The target was the bacterial UPF0311 protein DRQ58_00965, or possibly one domain of it. Its site comprised a short helix, neighbouring strands and their connecting loops. The starting design, a 92-residue minibinder, met this surface with its second and third helices. All structures and effects on binding described here were predicted computationally, and none was measured.

Target sequence: MRGRTMKLEPLMTYYANLGTVLDVGSAPSGNRLIIEVHGGEFKGEKLNGKLRDASCADWMTVSEGYGHLDVRATFETDDGAIIYVQYFGVLEFTPGIQAALAGEGDTNFGDQVFFTQPRMQTGDPRYTWVNNILCVGQGRLLPGKVEYQVFQLVND

Starting binder sequence: GRSFLEEAQRAMRLLKKLLKSSDDDDDPFYKAALKILQRAEKRFKKLEDSSDDDPDPPEKIEKLERRYSRFFFVFLSQLEYLDRRRRRRRRQ

The two are predicted to dock like this:
Amino acid sequence: MRGRTMKLEPLMTYYANLGTVLDVGSAPSGNRLIIEVHGGEFKGEKLNGKLRDASCADWMTVSEGYGHLDVRATFETDDGAIIYVQYFGVLEFTPGIQAALAGEGDTNFGDQVFFTQPRMQTGDPRYTWVNNILCVGQGRLLPGKVEYQVFQLVND
Amino acid sequence: GRSFLEEAQRAMRLLKKLLKSSDDDDDPFYKAALKILQRAEKRFKKLEDSSDDDPDPPEKIEKLERRYSRFFFVFLSQLEYLDRRRRRRRRQ
């Protein structure tokens, strides 16, 4: 008998409103941009709420052809729980991504390499199950915002 | 100091020079970037040319800068890699 294969189970979708880009430049840890986030929403069967405005950003490092996401975000559920979200990811700088960054077009999921590894933590008893799961996200870039589909890794 | 339009124009001149002298002239990334820069230039020039007729041109310019700034800083980061590749190839 074979062991059970892992699969991806939909968890939530969310978007983040993108703000100002701050150029840190070439620093010892790499070439870095800071991308401000000004709110957003998350929706799913078990997770619903908003992104907080003041505590979310991407401290992205860049390489040739790619951005390496380094995100902190604060999710607040509709019933008032605070969830600390942290993730890394990889974004391919395609012509479509360039146009979206310029406010001149949309991208769709799968148009480029755009994947993330979200982790979530909370002390709220209604949501502590998020502490013990691993997730992957698939992103797309739209004018002025980023959207993600987030999946939980589960055993089949 | 230097306005966003002046920065964009400098970036376009540099990109055109680098693309003429390399194998990267067919690279879809840099071709698309040039078109975006050209459109940005036209939009900024239109706003600057109409400033006498518009009581709040600085606000409209600032809004357009915010729109293009995400692209511009990402693009500038990639242009440095193109420049480094060309310098390495010339030395070899």
């Amino acid at each position: 008998m074979r062991g059970r294969t892992m699969k991806l189970e939909p968890l939530m979708t969310y978007y983040a409103n993108l703000g100002t880009v701050l150029d840190v430049g070439s620093a010892p840890s790499g070439n870095r941009l800071i991308i401000e986030v000004h709110g957003g929403e998350f929706k799913g069967e078990k997770l619903n709420g908003k992104l907080r405005d003041a505590s979310c950003a991407d401290w992205m490092t860049v390489s040739e052809g790619y951005g390496h996401l380094d995100v902190r975000a604060t999710f607040e559920t509709d019933d008032g729980a605070i969830i600390y979200v942290q993730y890394f990811g990889v974004l391919e700088f395609t012509p479509g991504i360039q146009a979206a960054l310029a406010g001149e077009g949309d991208t769709n999921f799968g148009d480029q390499v755009f994947f993330t590894q979200p982790r979530m933590q909370t002390g709220d008893p209604r949501y502590t199950w998020v502490n013990n799961i691993l997730c992957v996200g698939q992103g797309r870039l739209l004018p002025g915002k980023v959207e993600y589909q987030v999946f939980q890794l589960v055993n089949d | 100091g230097r306005s966003f339009l002046e920065e964009a124009q400098r970036a376009m001149r540099l990109l055109k020079k680098l693309l003429k002298s390399s194998d990267d002239d067919d690279d879809p990334f840099y071709k698309a970037a040039l078109k975006i820069l050209q459109r940005a230039e036209k939009r900024f020039k239109k706003l600057e040319d109409s400033s006498d007729d518009d009581p709040d041109p600085p606000e409209k310019i600032e809004k357009l800068e915010r729109r293009y700034s995400r692209f511009f800083f990402v693009f500038l980061s990639q242009l440095e890699y193109l420049d480094r590749r060309r310098r390495r190839r010339r030395r070899q």

Each variant was compared with the baseline, the best design up to that point. Substitutions always refer to the binder.

Variant 1 was p.Asp24Val + p.Ala33Ser + p.Tyr81Asp. Asp24 lay in a loop without lasting target contact, Ala33 in helix 2 grazed target Gln98, and Tyr81 in helix 3 lay against target Ser63 and Glu64, hydrogen bonding to the Val62 backbone. The variant was expected to be a stronger binder, and all three substitutions entered the baseline. Ser33 hydrogen bonded to target Gln98, while Asp81 rested on target Val62 and Ser63 and bonded to the Glu64 backbone. Val24 made no stable contact. The new polar pairings may have helped, but none was tested alone.

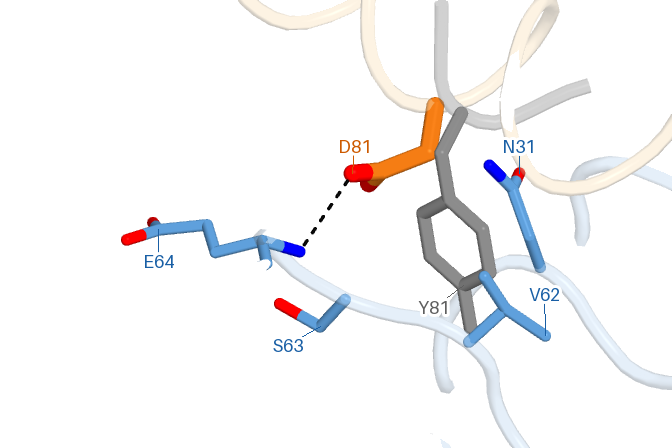
Variant 1, p.Tyr81Asp near target Val62, Ser63 and Glu64, with the old binder overlaid on the new pose, the old side chain gray, the new one orange and target residues blue. The close-ups each come from a single predicted structure, whose polar contacts are dashed; a bond that most other predictions lack is treated as absent in the text.

Variant 2, p.Phe73Thr, replaced a helix 3 ring lying on target Val21 and Asp23. It was expected to bind about as well as the baseline and was not retained. Threonine reached both residues, suggesting that this patch did not require an aromatic ring.

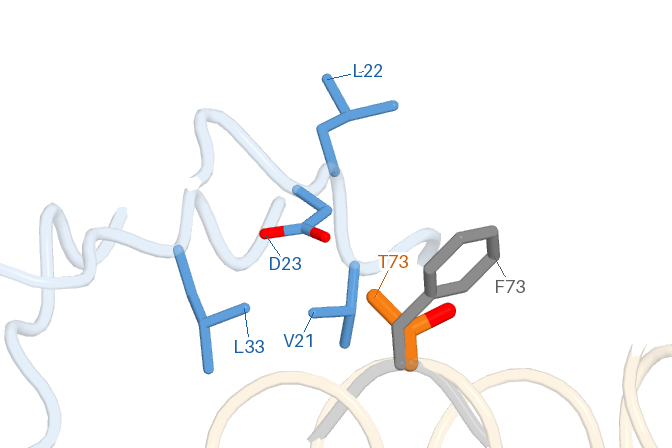
Variant 2, p.Phe73Thr beside target Val21 and Asp23.

Variant 3 combined p.Arg67Met + p.Phe71Gln + p.Gln78Pro, all in helix 3. Arg67 had hydrogen bonded to the backbone of target Ala102 and Gly103, Phe71 had covered target Gln98, Leu101 and Ala102, and Gln78 had touched target Phe93 and bonded to Gln98. A much weaker binder was expected. No reliable pose emerged, so new contacts could not be assigned. Loss of the ring and a helix-breaking proline were both plausible causes.

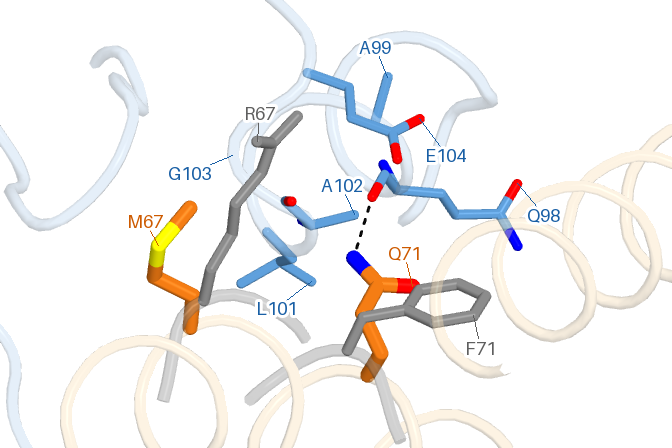
Variant 3, p.Phe71Gln and p.Arg67Met near target Gln98, Leu101, Ala102 and Gly103.

In variant 4, p.Arg39Pro removed a helix 2 side chain that formed a salt bridge with target Glu104. This was expected to be a much weaker binder. Pro39 made no lasting contact, and binder Arg43 also lost its bridge to Glu104, although Arg67 gained one. Proline lacks the amide hydrogen that a helix needs, so distortion may have mattered as much as the lost charge.

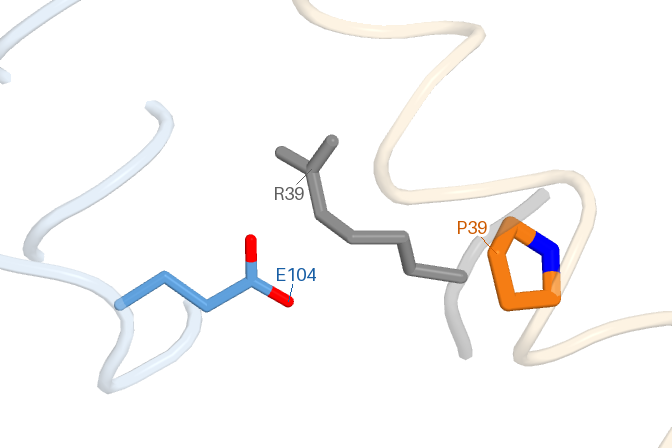
Variant 4, p.Arg39Pro opposite target Glu104.

Variant 5 was p.Arg43Glu + p.Arg67Asn + p.Phe73Trp. On the target, Arg43 had paired with Glu104, Arg67 with the Ala102 and Gly103 backbone, and Phe73 with Val21 and Asp23. Expected binding was essentially unchanged, and the baseline stood. Glu43 left the interface, Asn67 touched its predecessor's partners without hydrogen bonding, and Trp73 covered the same patch as before. These positions appeared permissive, although opposing effects could have cancelled.

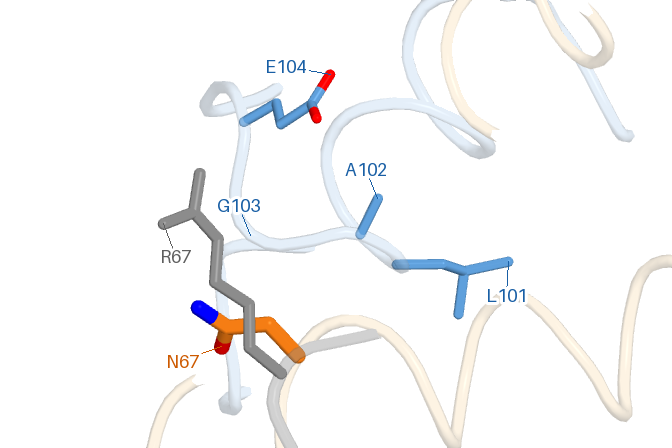
Variant 5, p.Arg67Asn beside target Ala102, Gly103 and Glu104.

Variant 6 carried p.Ala32Val + p.Gln78Met + p.Arg85Leu. Ala32 had sat on target Pro95, Gln78 had engaged target Phe93 and Gln98, and Arg85 had lain along target Glu64. It was expected to be a weaker binder. Val32 and Leu85 kept those partners, while Met78 touched target Val62, Gly65 and Phe93 but lost the hydrogen bond to Gln98. Losing that bond, or the positive charge near Glu64, may have outweighed the added nonpolar contact.

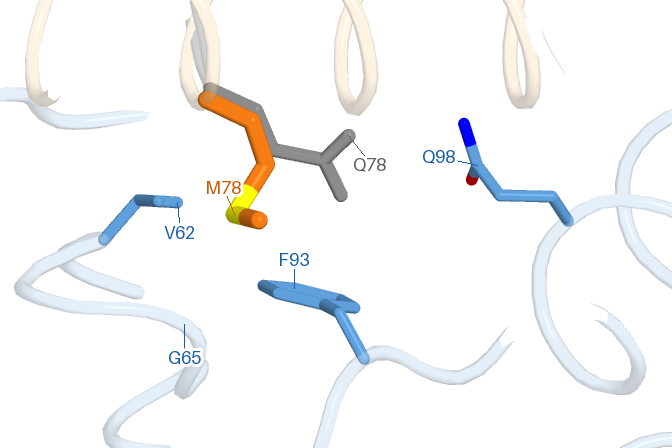
Variant 6, p.Gln78Met among target Val62, Gly65, Phe93 and Gln98.

Variant 7, p.Arg67Asn + p.Leu76Ile + p.Ser77Pro, altered the arginine bonded to the target backbone, a leucine skimming target Asp23 and a serine set against target Leu33 and Val62. The expectation was a far weaker binder. Asn67 behaved as in variant 5, whereas Ile76 and Pro77 held no stable contact, and binder Val74 lost target Leu33. Disruption of helix 3 by proline seemed the likeliest cause, though it was not isolated.

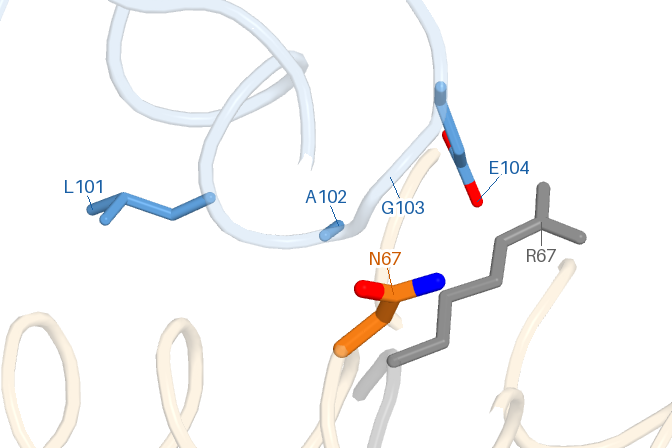
Variant 7, p.Arg67Asn near target Leu101, Ala102 and Gly103.

Variant 8 introduced p.Asp81Glu + p.Arg84Lys + p.Arg85Tyr late in helix 3. Asp81 had fitted against target Val62, Ser63 and the Glu64 backbone, Arg84 had brushed target Ser26 and Asn31, and Arg85 had touched target Glu64. It was expected to be a considerably weaker binder. Lys84 hydrogen bonded to target Ser26, but Glu81 made only glancing contacts and Tyr85 no lasting ones. Together, the changes probably loosened the hold around target Glu64.

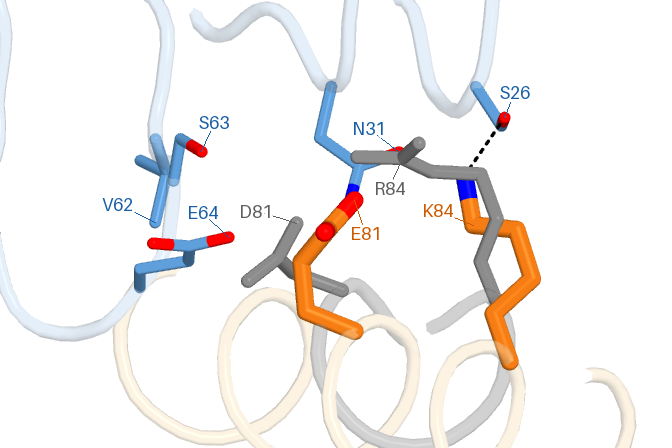
Variant 8, p.Asp81Glu and p.Arg84Lys near target Ser26, Asn31, Val62, Ser63 and Glu64.

Variant 9 was p.Phe73Tyr + p.Ser77Ile + p.Arg85Trp. The original residues had touched target Val21 and Asp23, Leu33 and Val62, and Glu64, respectively. This combination was expected to be a much weaker binder. Tyr73 kept only target Val21, Trp85 stayed on Glu64, and Ile77 additionally reached target Asn31 and Arg32. Crowding by the branched isoleucine was one possible explanation, inseparable here from the other changes.

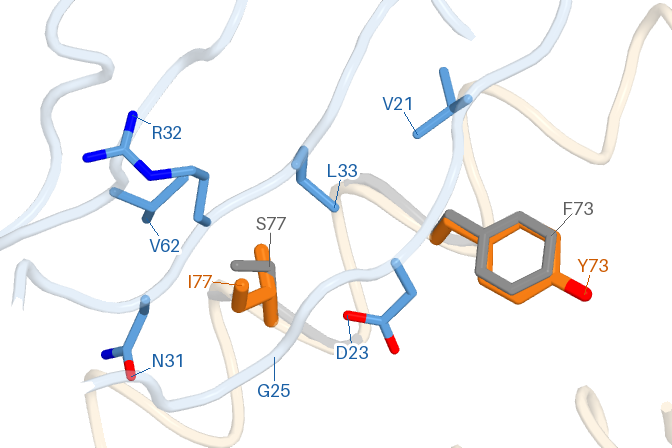
Variant 9, p.Ser77Ile and p.Phe73Tyr near target Val21, Asp23, Asn31, Leu33 and Val62.

In variant 10, p.Ser77Ala removed the hydroxyl from the serine facing target Leu33 and Val62. No appreciable change in binding was expected, and serine was kept. Alanine preserved both contacts, implying that the hydroxyl was dispensable.

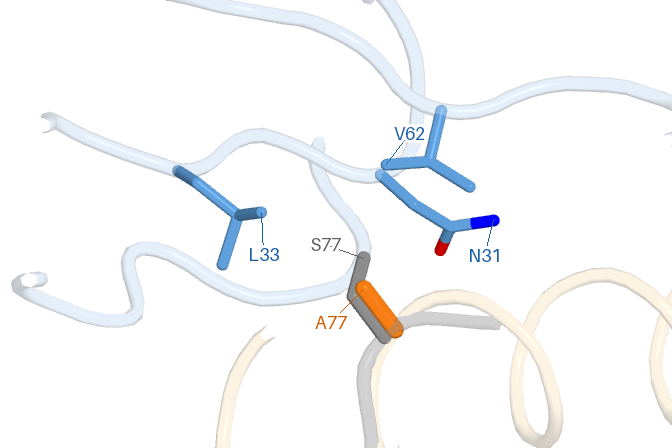
Variant 10, p.Ser77Ala beside target Asn31, Leu33 and Val62.

Variant 11, p.Ser77Leu, placed a larger aliphatic side chain at the same contact with target Leu33 and Val62. It was expected to be a far weaker binder. Leucine extended to target Gly25, Asn31 and Arg32, while binder Arg43 lost its distant salt bridge. The wider contact probably reflected crowding where helix 3 lay close to the target strands.

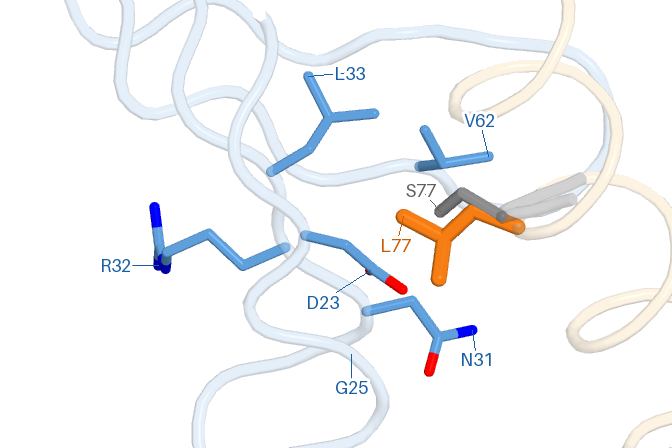
Variant 11, p.Ser77Leu among target Gly25, Asn31, Arg32, Leu33 and Val62.

In variant 12, p.Phe71His exchanged the ring covering target Gln98, Leu101 and Ala102. A much weaker binder was expected. Histidine retained these neighbours and added hydrogen bonds to the side chain and backbone of Gln98. Those bonds apparently could not repay the cost of placing a smaller, polar ring on a largely hydrophobic patch.

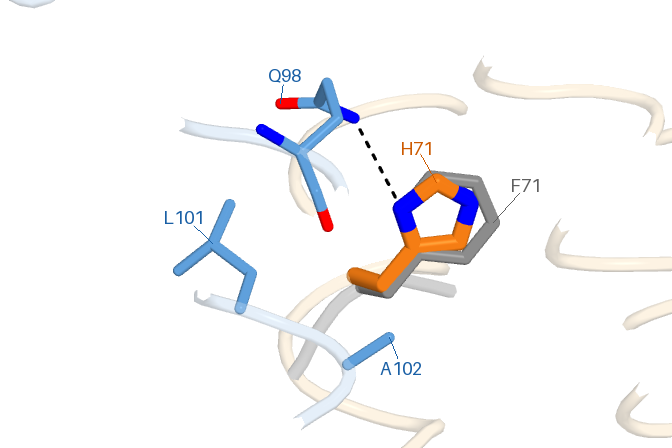
Variant 12, p.Phe71His against target Gln98, Leu101 and Ala102.

Variant 13, p.Ser77Phe, put an aromatic ring where serine had met target Leu33 and Val62. It was expected to be a much weaker binder. Like leucine, phenylalanine spread to target Gly25, Asn31 and Arg32, and binder Asp81 lost contact with target Ser63. This again suggested too little room for bulk.

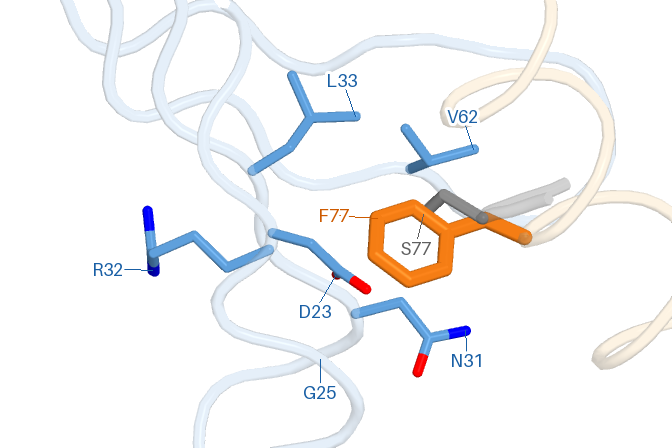
Variant 13, p.Ser77Phe among target Gly25, Asn31, Arg32, Leu33 and Val62.

Variant 14, p.Arg43Glu, reversed the charge of a residue bridging to target Glu104. It was expected to be a comparable binder and was not adopted. Glu43 made no lasting contact, but binder Arg67 formed a salt bridge with Glu104, which may have compensated.

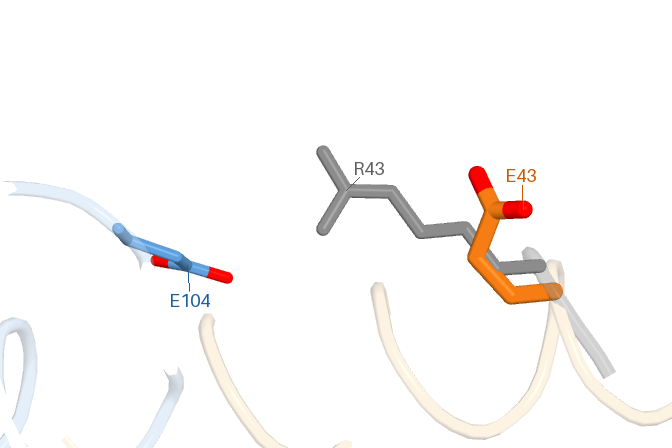
Variant 14, p.Arg43Glu opposite target Glu104.

In variant 15, p.Phe29Gln replaced a helix 2 ring resting on target Phe93, Thr94 and Gln98. The result was expected to be a weaker binder. Glutamine touched only Phe93, and the contacts of binder Arg39 and Arg43 with target Glu104 diminished. A flexible polar chain probably covered this surface less well than a broad nonpolar ring.

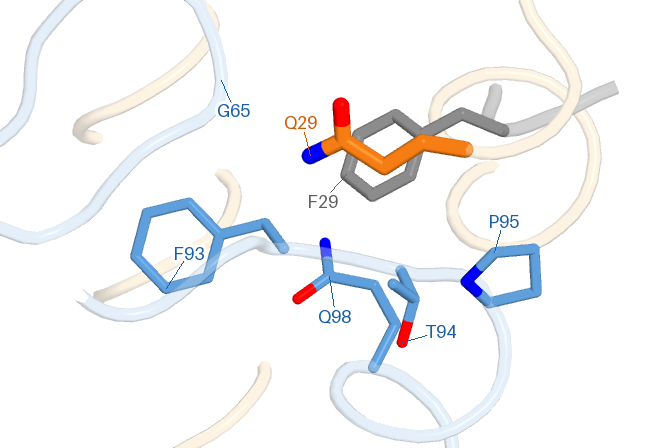
Variant 15, p.Phe29Gln near target Phe93, Thr94 and Gln98.

Variant 16, p.Arg67Gln, altered the residue hydrogen bonded to the backbone of target Ala102 and Gly103. It was expected to be a stronger binder and became the baseline. Gln67 kept only the Ala102 bond, binder Ser77 gained a backbone hydrogen bond with target Asn31, and binder Arg43 lost its salt bridge. These contacts did not clearly explain the gain.

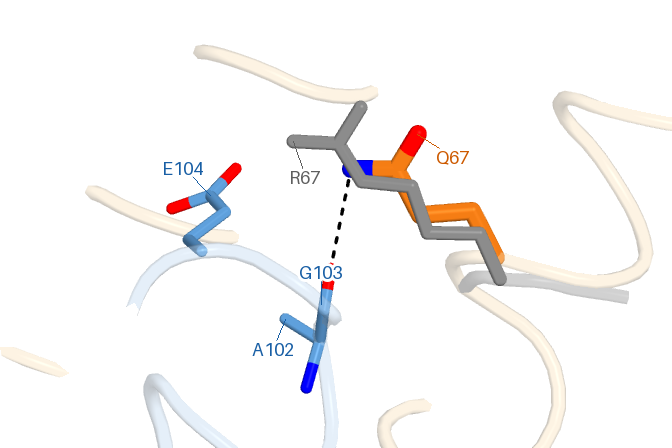
Variant 16, p.Arg67Gln beside target Ala102, Gly103 and Glu104.

The best design overall was therefore p.Asp24Val + p.Ala33Ser + p.Arg67Gln + p.Tyr81Asp. Its interface was confidently modelled, and it was expected to be a much stronger binder than the starting design.

Final binder sequence: GRSFLEEAQRAMRLLKKLLKSSDVDDDPFYKASLKILQRAEKRFKKLEDSSDDDPDPPEKIEKLERQYSRFFFVFLSQLEDLDRRRRRRRRQ

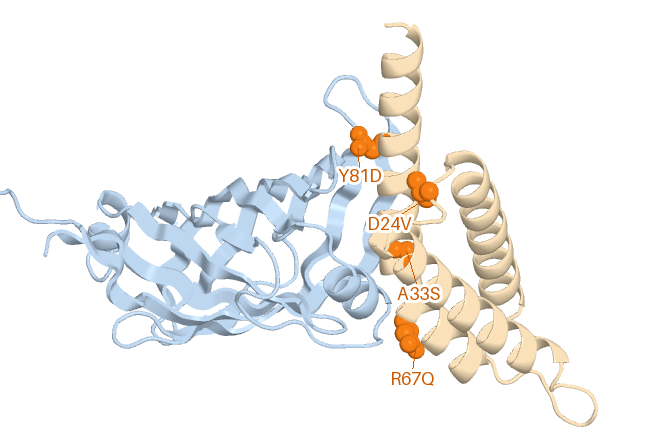
The final complex, with the target pale blue, the binder pale orange and side chains differing from the start shown as orange spheres.

The predictions favored hydrophobic rings at binder positions 71 and 29, covering the target surface from Phe93 to Ala102, with binder Ile36 and Val74 adding nonpolar contacts whose importance was not tested. They favored serine or alanine at position 77, against target Leu33 and Val62, and glutamine over arginine at 67, beside the target Ala102 backbone. The preferred design also placed binder Ser33 and Gln78 at target Gln98, and Asp81 and Arg85 at target Glu64, although these were varied only in combinations. Binder Arg39 paired with target Glu104, whereas the salt bridge from position 43 appeared dispensable, and position 73 accepted threonine as well as phenylalanine. The predictions disfavored proline within the contacting helices, bulk at 77 and polar replacements at 29 or 71, even where a substitution added contacts or hydrogen bonds.